# Designing a nanobody against a DUF3168 domain-containing protein

This site on a DUF3168 domain-containing protein posed a problem of mixed chemistry. Tyrosine rings and aliphatic side chains lay among acidic residues and exposed backbone, so a binder had to cover greasy surface while leaving polar groups with partners. The structures and binding outcomes described here all came from computation, not measurement.

Target sequence: MNEDNIYALLSPLAEGRVYPYVAPLGSDGKPSVSPPWIIFSIVDDVSADVLCGQAESRVSVQVDVYATTITESRSLRDLALASLKQLNPTEVVKIPGYEPDYRLYRATLDFKVTP

Starting nanobody: QVQLQESGGGLVQAGGSLRLSCAASERTDSLVAMGWFRQAPGREREFLAQIVLHGDRIYYAESVKDRTTISRDNAKNTVYLEMNNLNADDTGIYFCAAISLEQRPFHLEPKYWGQGTQVTVSS

Predicted starting complex, target first:
Amino acid sequence: MNEDNIYALLSPLAEGRVYPYVAPLGSDGKPSVSPPWIIFSIVDDVSADVLCGQAESRVSVQVDVYATTITESRSLRDLALASLKQLNPTEVVKIPGYEPDYRLYRATLDFKVTP
Amino acid sequence: QVQLQESGGGLVQAGGSLRLSCAASERTDSLVAMGWFRQAPGREREFLAQIVLHGDRIYYAESVKDRTTISRDNAKNTVYLEMNNLNADDTGIYFCAAISLEQRPFHLEPKYWGQGTQVTVSS
């Protein structure tokens, strides 16, 4: 499971405004895209079991939805979770946020995927 | 704490090319993305290119995309900017910028900036 797999599942959302890790930047170093947009990140949570020579690989995924209203941010986050269903997400956590410098609501989705 | 060091600037002939380097002081596994910006005298800073260090996703500013390449060398923790067919409008200070994994808000904008390297294009 990699960035291309997650991108393919999420890319129909937000009119295609779906980006791994960071959105395209503009002249001031801030996002150049119009809300809503979706960011996703894979945070590898490698748990190596060195006591018995086993290696376990867990993948933590974070999805951030940025939108101008709280309702839109939550709705799009729910659509994102539905779109990721085939990955069998576990330990799903929903975290609200607000970015005052951007006047944007952030709806974050954290989950884990095990092979 | 990420420190960025640009190099490769200087005097370039019109029609020529530049190749800039940006070395990061920290391991690239602690970085999410790196990018290049420039600022001409009396003008606002402008975005040129960015590379996401996980998965190699690349974005270019529309105005330069046909003559610009961003690339990386993970062994050296270094990102490069190549730009061809230079003209006087390309004169300015070129800045490297980075987004670290731990910055807040870590997905919106770069927090770390280099000091810049001067590029001067003579006609």

Residues are numbered sequentially along each chain, not by an antibody scheme. In the starting model, the nanobody's binding loops (CDR1, CDR2 and CDR3) and part of its framework gathered around the target stretch from Tyr19 to Lys30. CDR3 also reached target Tyr66, Glu99 and Tyr102. This nanobody was the first working design, and each variant was built from, and compared with, the working design of the moment.

1. Ala33→Ile + Phe106→Ile was predicted to diminish binding greatly. Ala33 in CDR1 had only grazed target Val22, and Phe106 in CDR3 had no consistent partner. The variant could not be placed reliably on the target, so its contacts offered no explanation, and neither swap could be singled out.

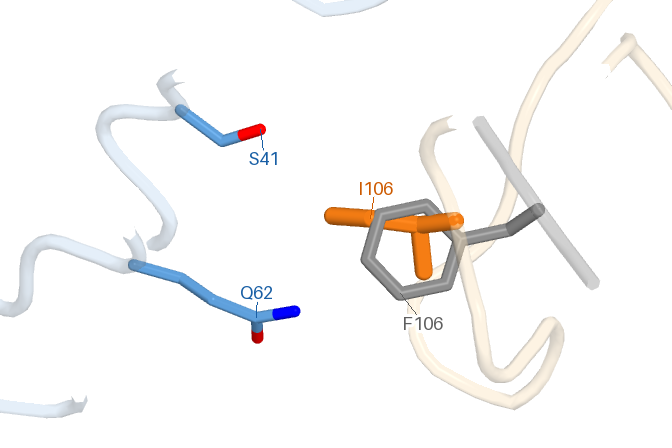
The Phe106→Ile swap near target Ser41 and Gln62, with the old side chain in gray, the new one in orange and target residues in blue. These views use one predicted model apiece and draw its polar contacts as dashes; the text follows the consensus of the predictions, so the two can differ.

2. With Ile99→Arg in CDR3, predicted affinity decreased sharply. Isoleucine had rested against target Val22. Arginine touched both Val22 and Leu25, but binder His107 lost its hydrogen bond to the backbone of target Tyr21, and binder Pro110 left Leu25. A long, charged side chain probably suited these hydrophobic neighbors poorly.

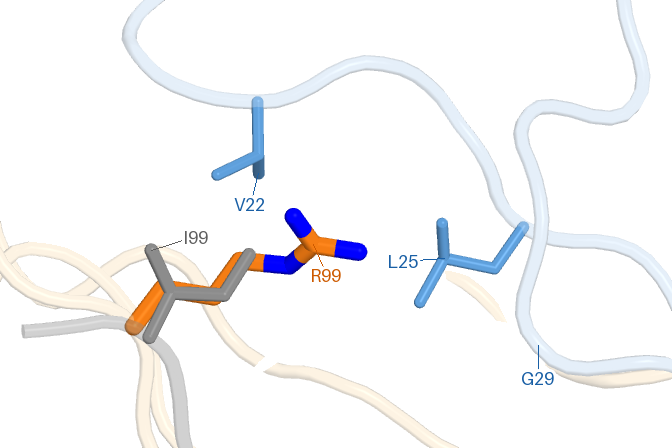
Ile99→Arg beside target Val22, Leu25 and Gly29.

3. Glu109→Leu in CDR3 left predicted binding much reduced. Glutamate had lain against target Lys30 and hydrogen-bonded to target Tyr102, whereas leucine, whose side chain cannot form that bond, only brushed the tyrosine. Packing around target Leu25 also thinned, suggesting that the polar contact helped position the nanobody.

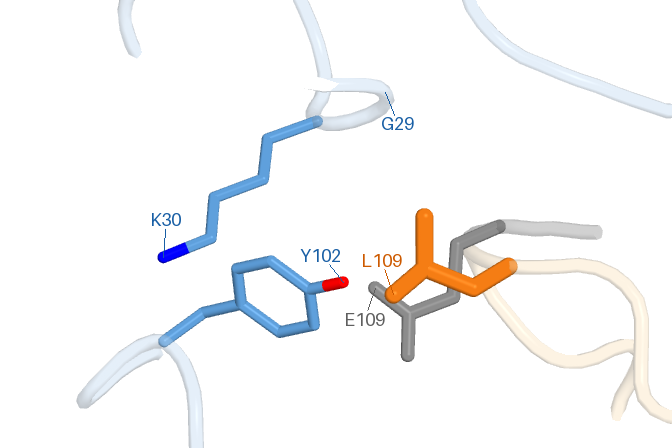
Glu109→Leu with target Gly29, Lys30 and Tyr102.

4. After His107→Ser in CDR3, predicted binding was essentially unchanged, and the swap was not kept. Serine gave up histidine's packing and backbone hydrogen bond at target Tyr21, making only faint contact with target Glu99 and Arg106. Binder Leu101 moved against Tyr21, which may have compensated.

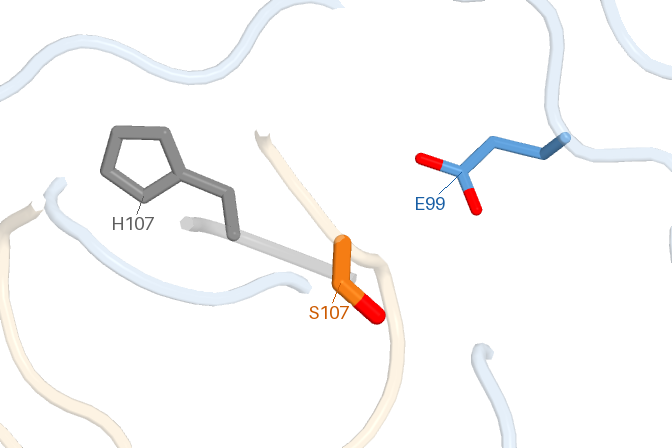
His107→Ser near target Glu99, with the old binder overlaid on the new pose.

5. Leu108→Asn made the nanobody far less likely to bind, by the model. This CDR3 leucine had nestled among target Tyr66, Glu99 and Tyr102. Asparagine instead met target Val22 and Pro31, and the hydrogen bonds from binder His107 and Glu109 disappeared. A polar amide was apparently a poor substitute for hydrocarbon against the tyrosine rings.

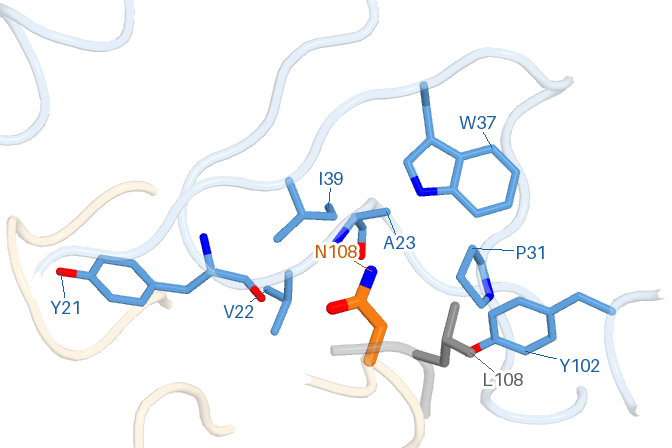
Leu108→Asn among target residues including Val22, Pro31 and Tyr102.

6. Predicted affinity decreased with Phe106→Leu. Although phenylalanine had made no lasting contact, leucine leaned on target Tyr21 and hydrogen-bonded through its backbone to target Tyr66. The cost may have fallen on its neighbors: binder His107 lost its bond to Tyr21, and binder Leu108 lost touch with target Glu99.

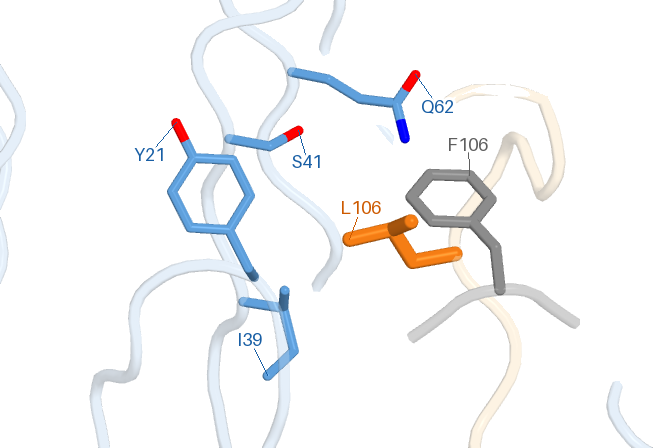
Phe106→Leu with target Tyr21, Ile39, Ser41 and Gln62.

7. His107→Trp + Pro110→Tyr, both in CDR3, left predicted binding about level, so the starting nanobody remained the working design. Tryptophan lay against target Ser41 rather than Tyr21, while tyrosine kept proline's contact with target Leu25 but not Gly29. Binder Arg104 gained a salt bridge to target Asp110, and binder Ile99 parted from target Val22. Gains and losses seemed to cancel.

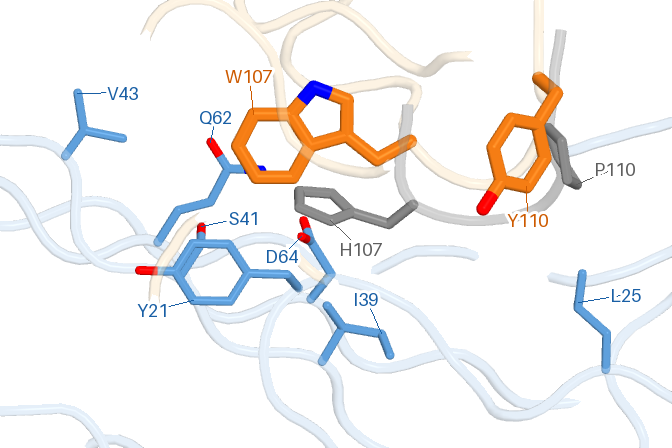
His107→Trp + Pro110→Tyr amid target residues including Tyr21, Leu25 and Ser41.

8. Thr28→Ile in CDR1 was predicted to boost binding, and this variant became the working design. Neither side chain held a contact with the target. The new interactions appeared in the framework, where binder Glu44 hydrogen-bonded to target Ser27, and binder Arg45 met target Asp28 through packing and a bond between their backbones. The effect was presumably indirect, and the contacts did not show how it arose.

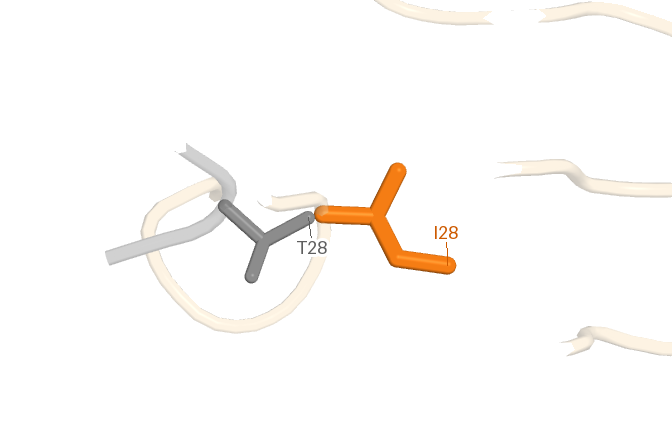
Thr28→Ile, with no target residue near enough to be drawn.

9. For Ala33→Val + Ile99→Leu, predicted binding was severely reduced. Both original residues had touched target Val22, alanine only lightly, and the variant yielded no trustworthy pose. Both variants that enlarged position 33 had now fared badly, hinting at limited room there, though each carried a second swap.

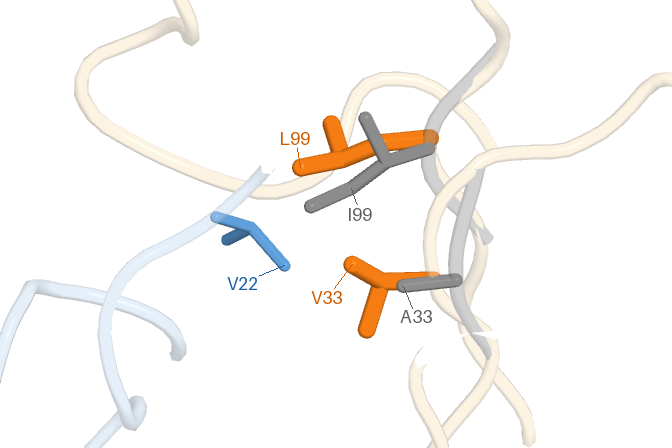
Ala33→Val + Ile99→Leu near target Val22, with the variant overlaid on the earlier design's pose.

10. With Gly55→Ile in CDR2, predicted affinity increased, and the swap joined Ile28 in the working design. Glycine had no stable contact, while isoleucine reached target Glu3 and Pro20. The likely benefit was added packing against the proline ring and the glutamate's carbon chain, gained without giving up contacts elsewhere.

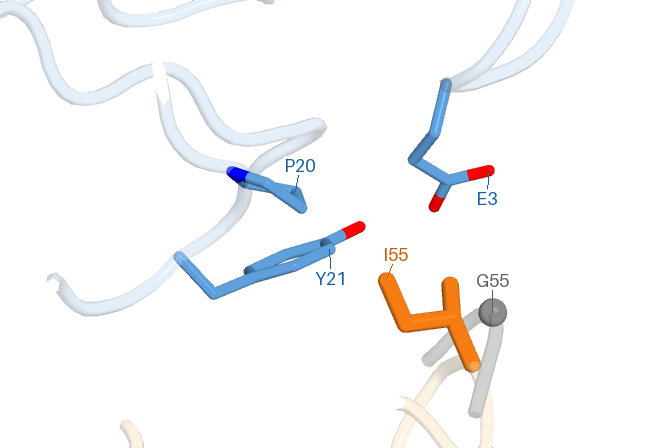
Gly55→Ile beside target Glu3, Pro20 and Tyr21.

11. Tyr59→Arg + Phe106→Leu was predicted to diminish binding substantially. In CDR2, arginine retained tyrosine's contact with target Pro24. Binder Phe106 had by now settled against target Asp64 and Arg106, but leucine only skimmed target Glu99 and Arg106. The framework hydrogen bonds gained in variant 8 also went, although binder Phe47 gained a backbone bond to target Ser27. Phe106→Leu had been unfavorable alone, so it plausibly contributed here.

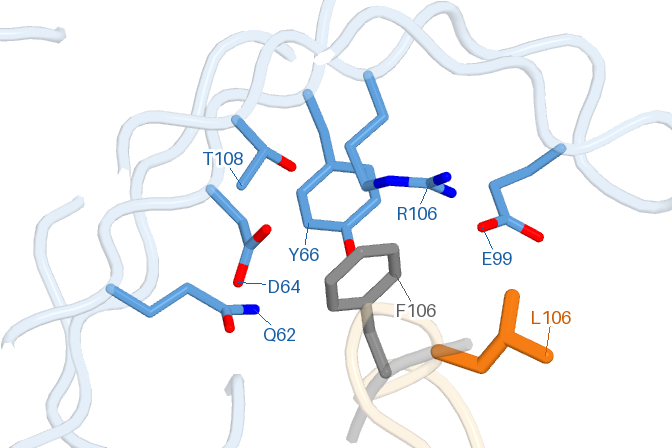
Phe106→Leu among target residues including Asp64, Glu99 and Arg106.

12. Predicted binding was improved by His54→Lys + Arg104→Ile, and both swaps were carried forward. In CDR2, lysine preserved histidine's packing on target Tyr21 and added a hydrogen bond to the backbone of target Ile42, probably helped by its longer reach. In CDR3, arginine had scarcely met target Gln62, and isoleucine found no regular partner. The new bond was an appealing explanation, but neither swap was tested alone.

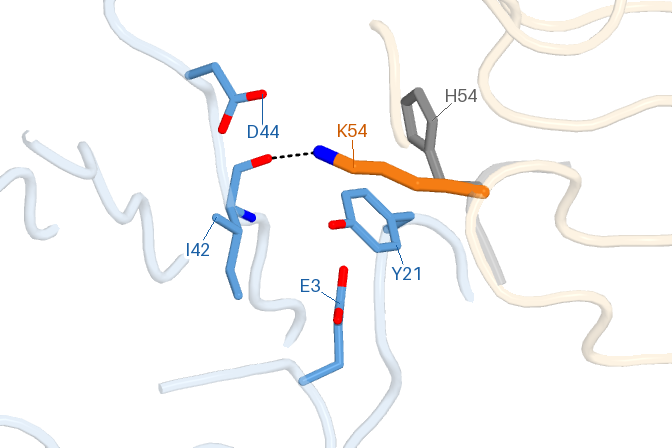
His54→Lys with target Glu3, Tyr21, Ile42 and Asp44.

13. Ser30→Arg + Ile99→Arg gave a nanobody that the model found less likely to bind. Position 30 in CDR1 had no persistent contact before or after, and Arg99 kept isoleucine's contact with target Val22. Despite some gains elsewhere, binder Phe37 came away from target Leu25 and binder Glu44 lost its bond to target Ser27. The result again fitted a preference against charge at position 99.

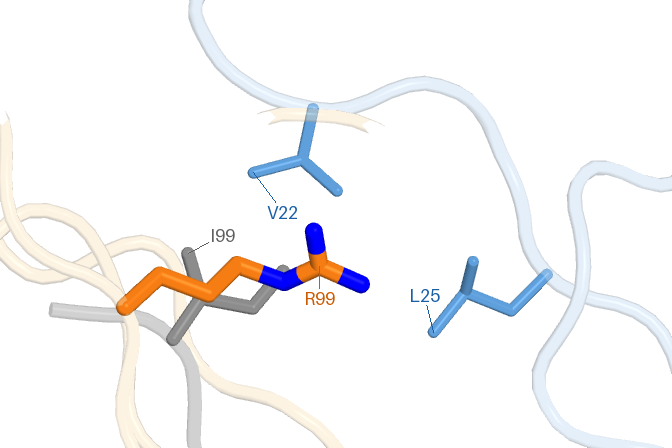
Ile99→Arg next to target Val22.

14. Tyr59→His + Glu109→Lys decreased predicted affinity. Histidine stayed on target Pro24, while lysine traded the hydrogen bond with target Tyr102 for a salt bridge to target Asp101. Binder Phe37 also lost its hold on target Leu25 and Gly29. The new charge pair apparently could not cover the losses, though either swap might have been responsible.

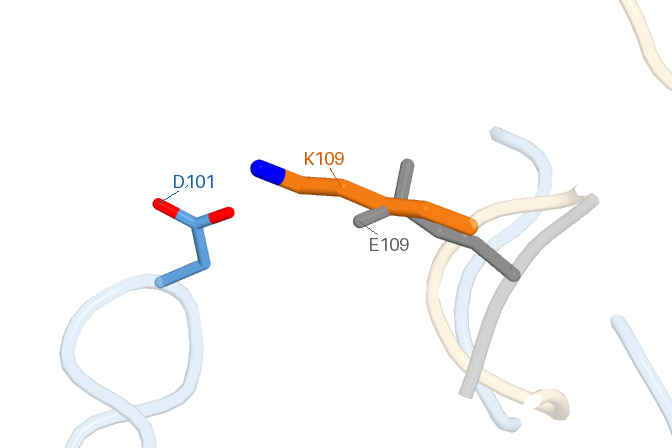
Glu109→Lys near target Asp101, with the old binder overlaid on the new pose.

15. Arg57→Leu + Gln103→Gly made little difference to predicted binding, and neither was adopted. In CDR2, leucine sat against target Pro20, which arginine had only grazed. Position 103 in CDR3 made no regular contact in either form. The closer packing brought no evident net benefit in this pairing.

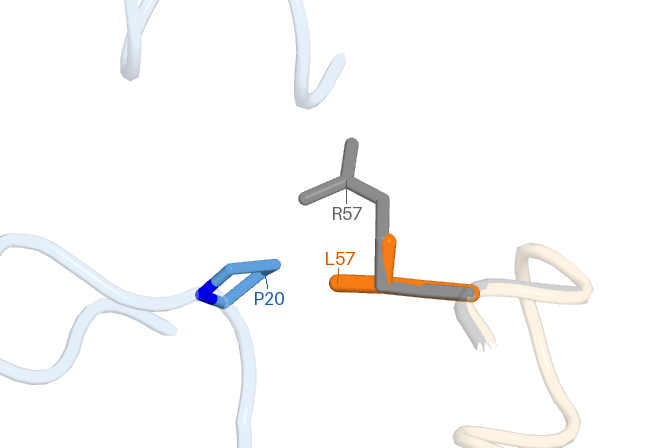
Arg57→Leu beside target Pro20.

16. With Leu108→Phe, predicted binding was reduced. Phenylalanine kept leucine's contacts with target Tyr66, Glu99 and Tyr102 and extended to target Pro31 and Trp37. However, binder Phe37 separated from target Leu25 and Gly29, and binder Glu44 lost its bond to target Ser27. The larger ring may have shifted the nanobody at the framework's expense.

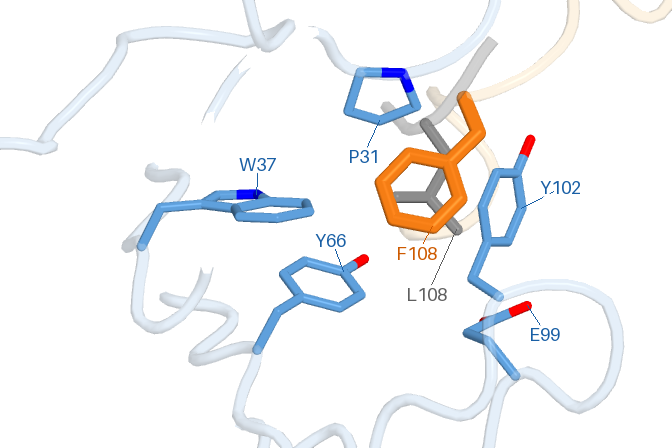
Leu108→Phe among target Pro31, Trp37, Tyr66, Glu99 and Tyr102.

The best design overall was variant 12, carrying Thr28→Ile + His54→Lys + Gly55→Ile + Arg104→Ile. Its predicted binding was greatly improved over the start, and its interface was modelled with confidence.

Final nanobody: QVQLQESGGGLVQAGGSLRLSCAASERIDSLVAMGWFRQAPGREREFLAQIVLKIDRIYYAESVKDRTTISRDNAKNTVYLEMNNLNADDTGIYFCAAISLEQIPFHLEPKYWGQGTQVTVSS

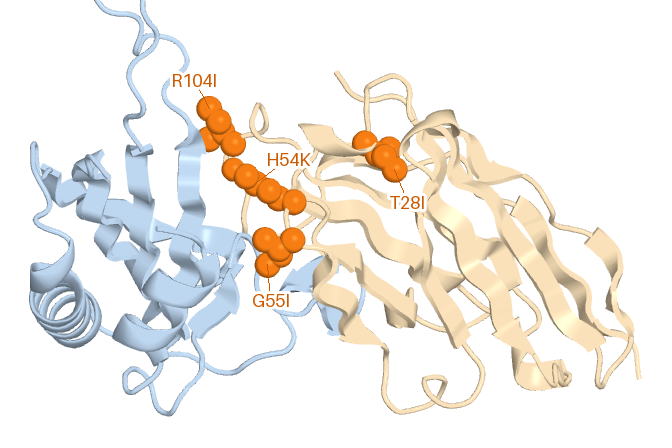
The whole final complex, with the target in pale blue, the binder in pale orange and side chains that differ from the start as orange spheres.

For this target, the predictions favored largely hydrophobic cover of the stretch from Pro20 to Gly29. Binder Val32, Val52 and Lys54 met target Tyr21, binder Ile99 met Val22, and binder Phe37, Phe47 and Pro110 surrounded Leu25. Isoleucine at binder position 55 extended this cover at target Pro20, while leucine at 108 suited target Tyr66 and Tyr102 better than a polar or larger replacement.

The favored design also paired polar groups: binder Glu109 with target Tyr102, binder Gln50 and Lys54 with target backbone, and framework Glu44 and Arg45 with target Ser27 and Asp28. Isoleucine was preferred at binder position 28 despite making no steady contact, and position 107 tolerated change.

The predictions argued against arginine at binder position 99, leucine at 106 and replacing Glu109, and more tentatively against enlarging Ala33 or replacing Tyr59. Extra local contacts were often not enough when established packing or hydrogen bonds were lost elsewhere.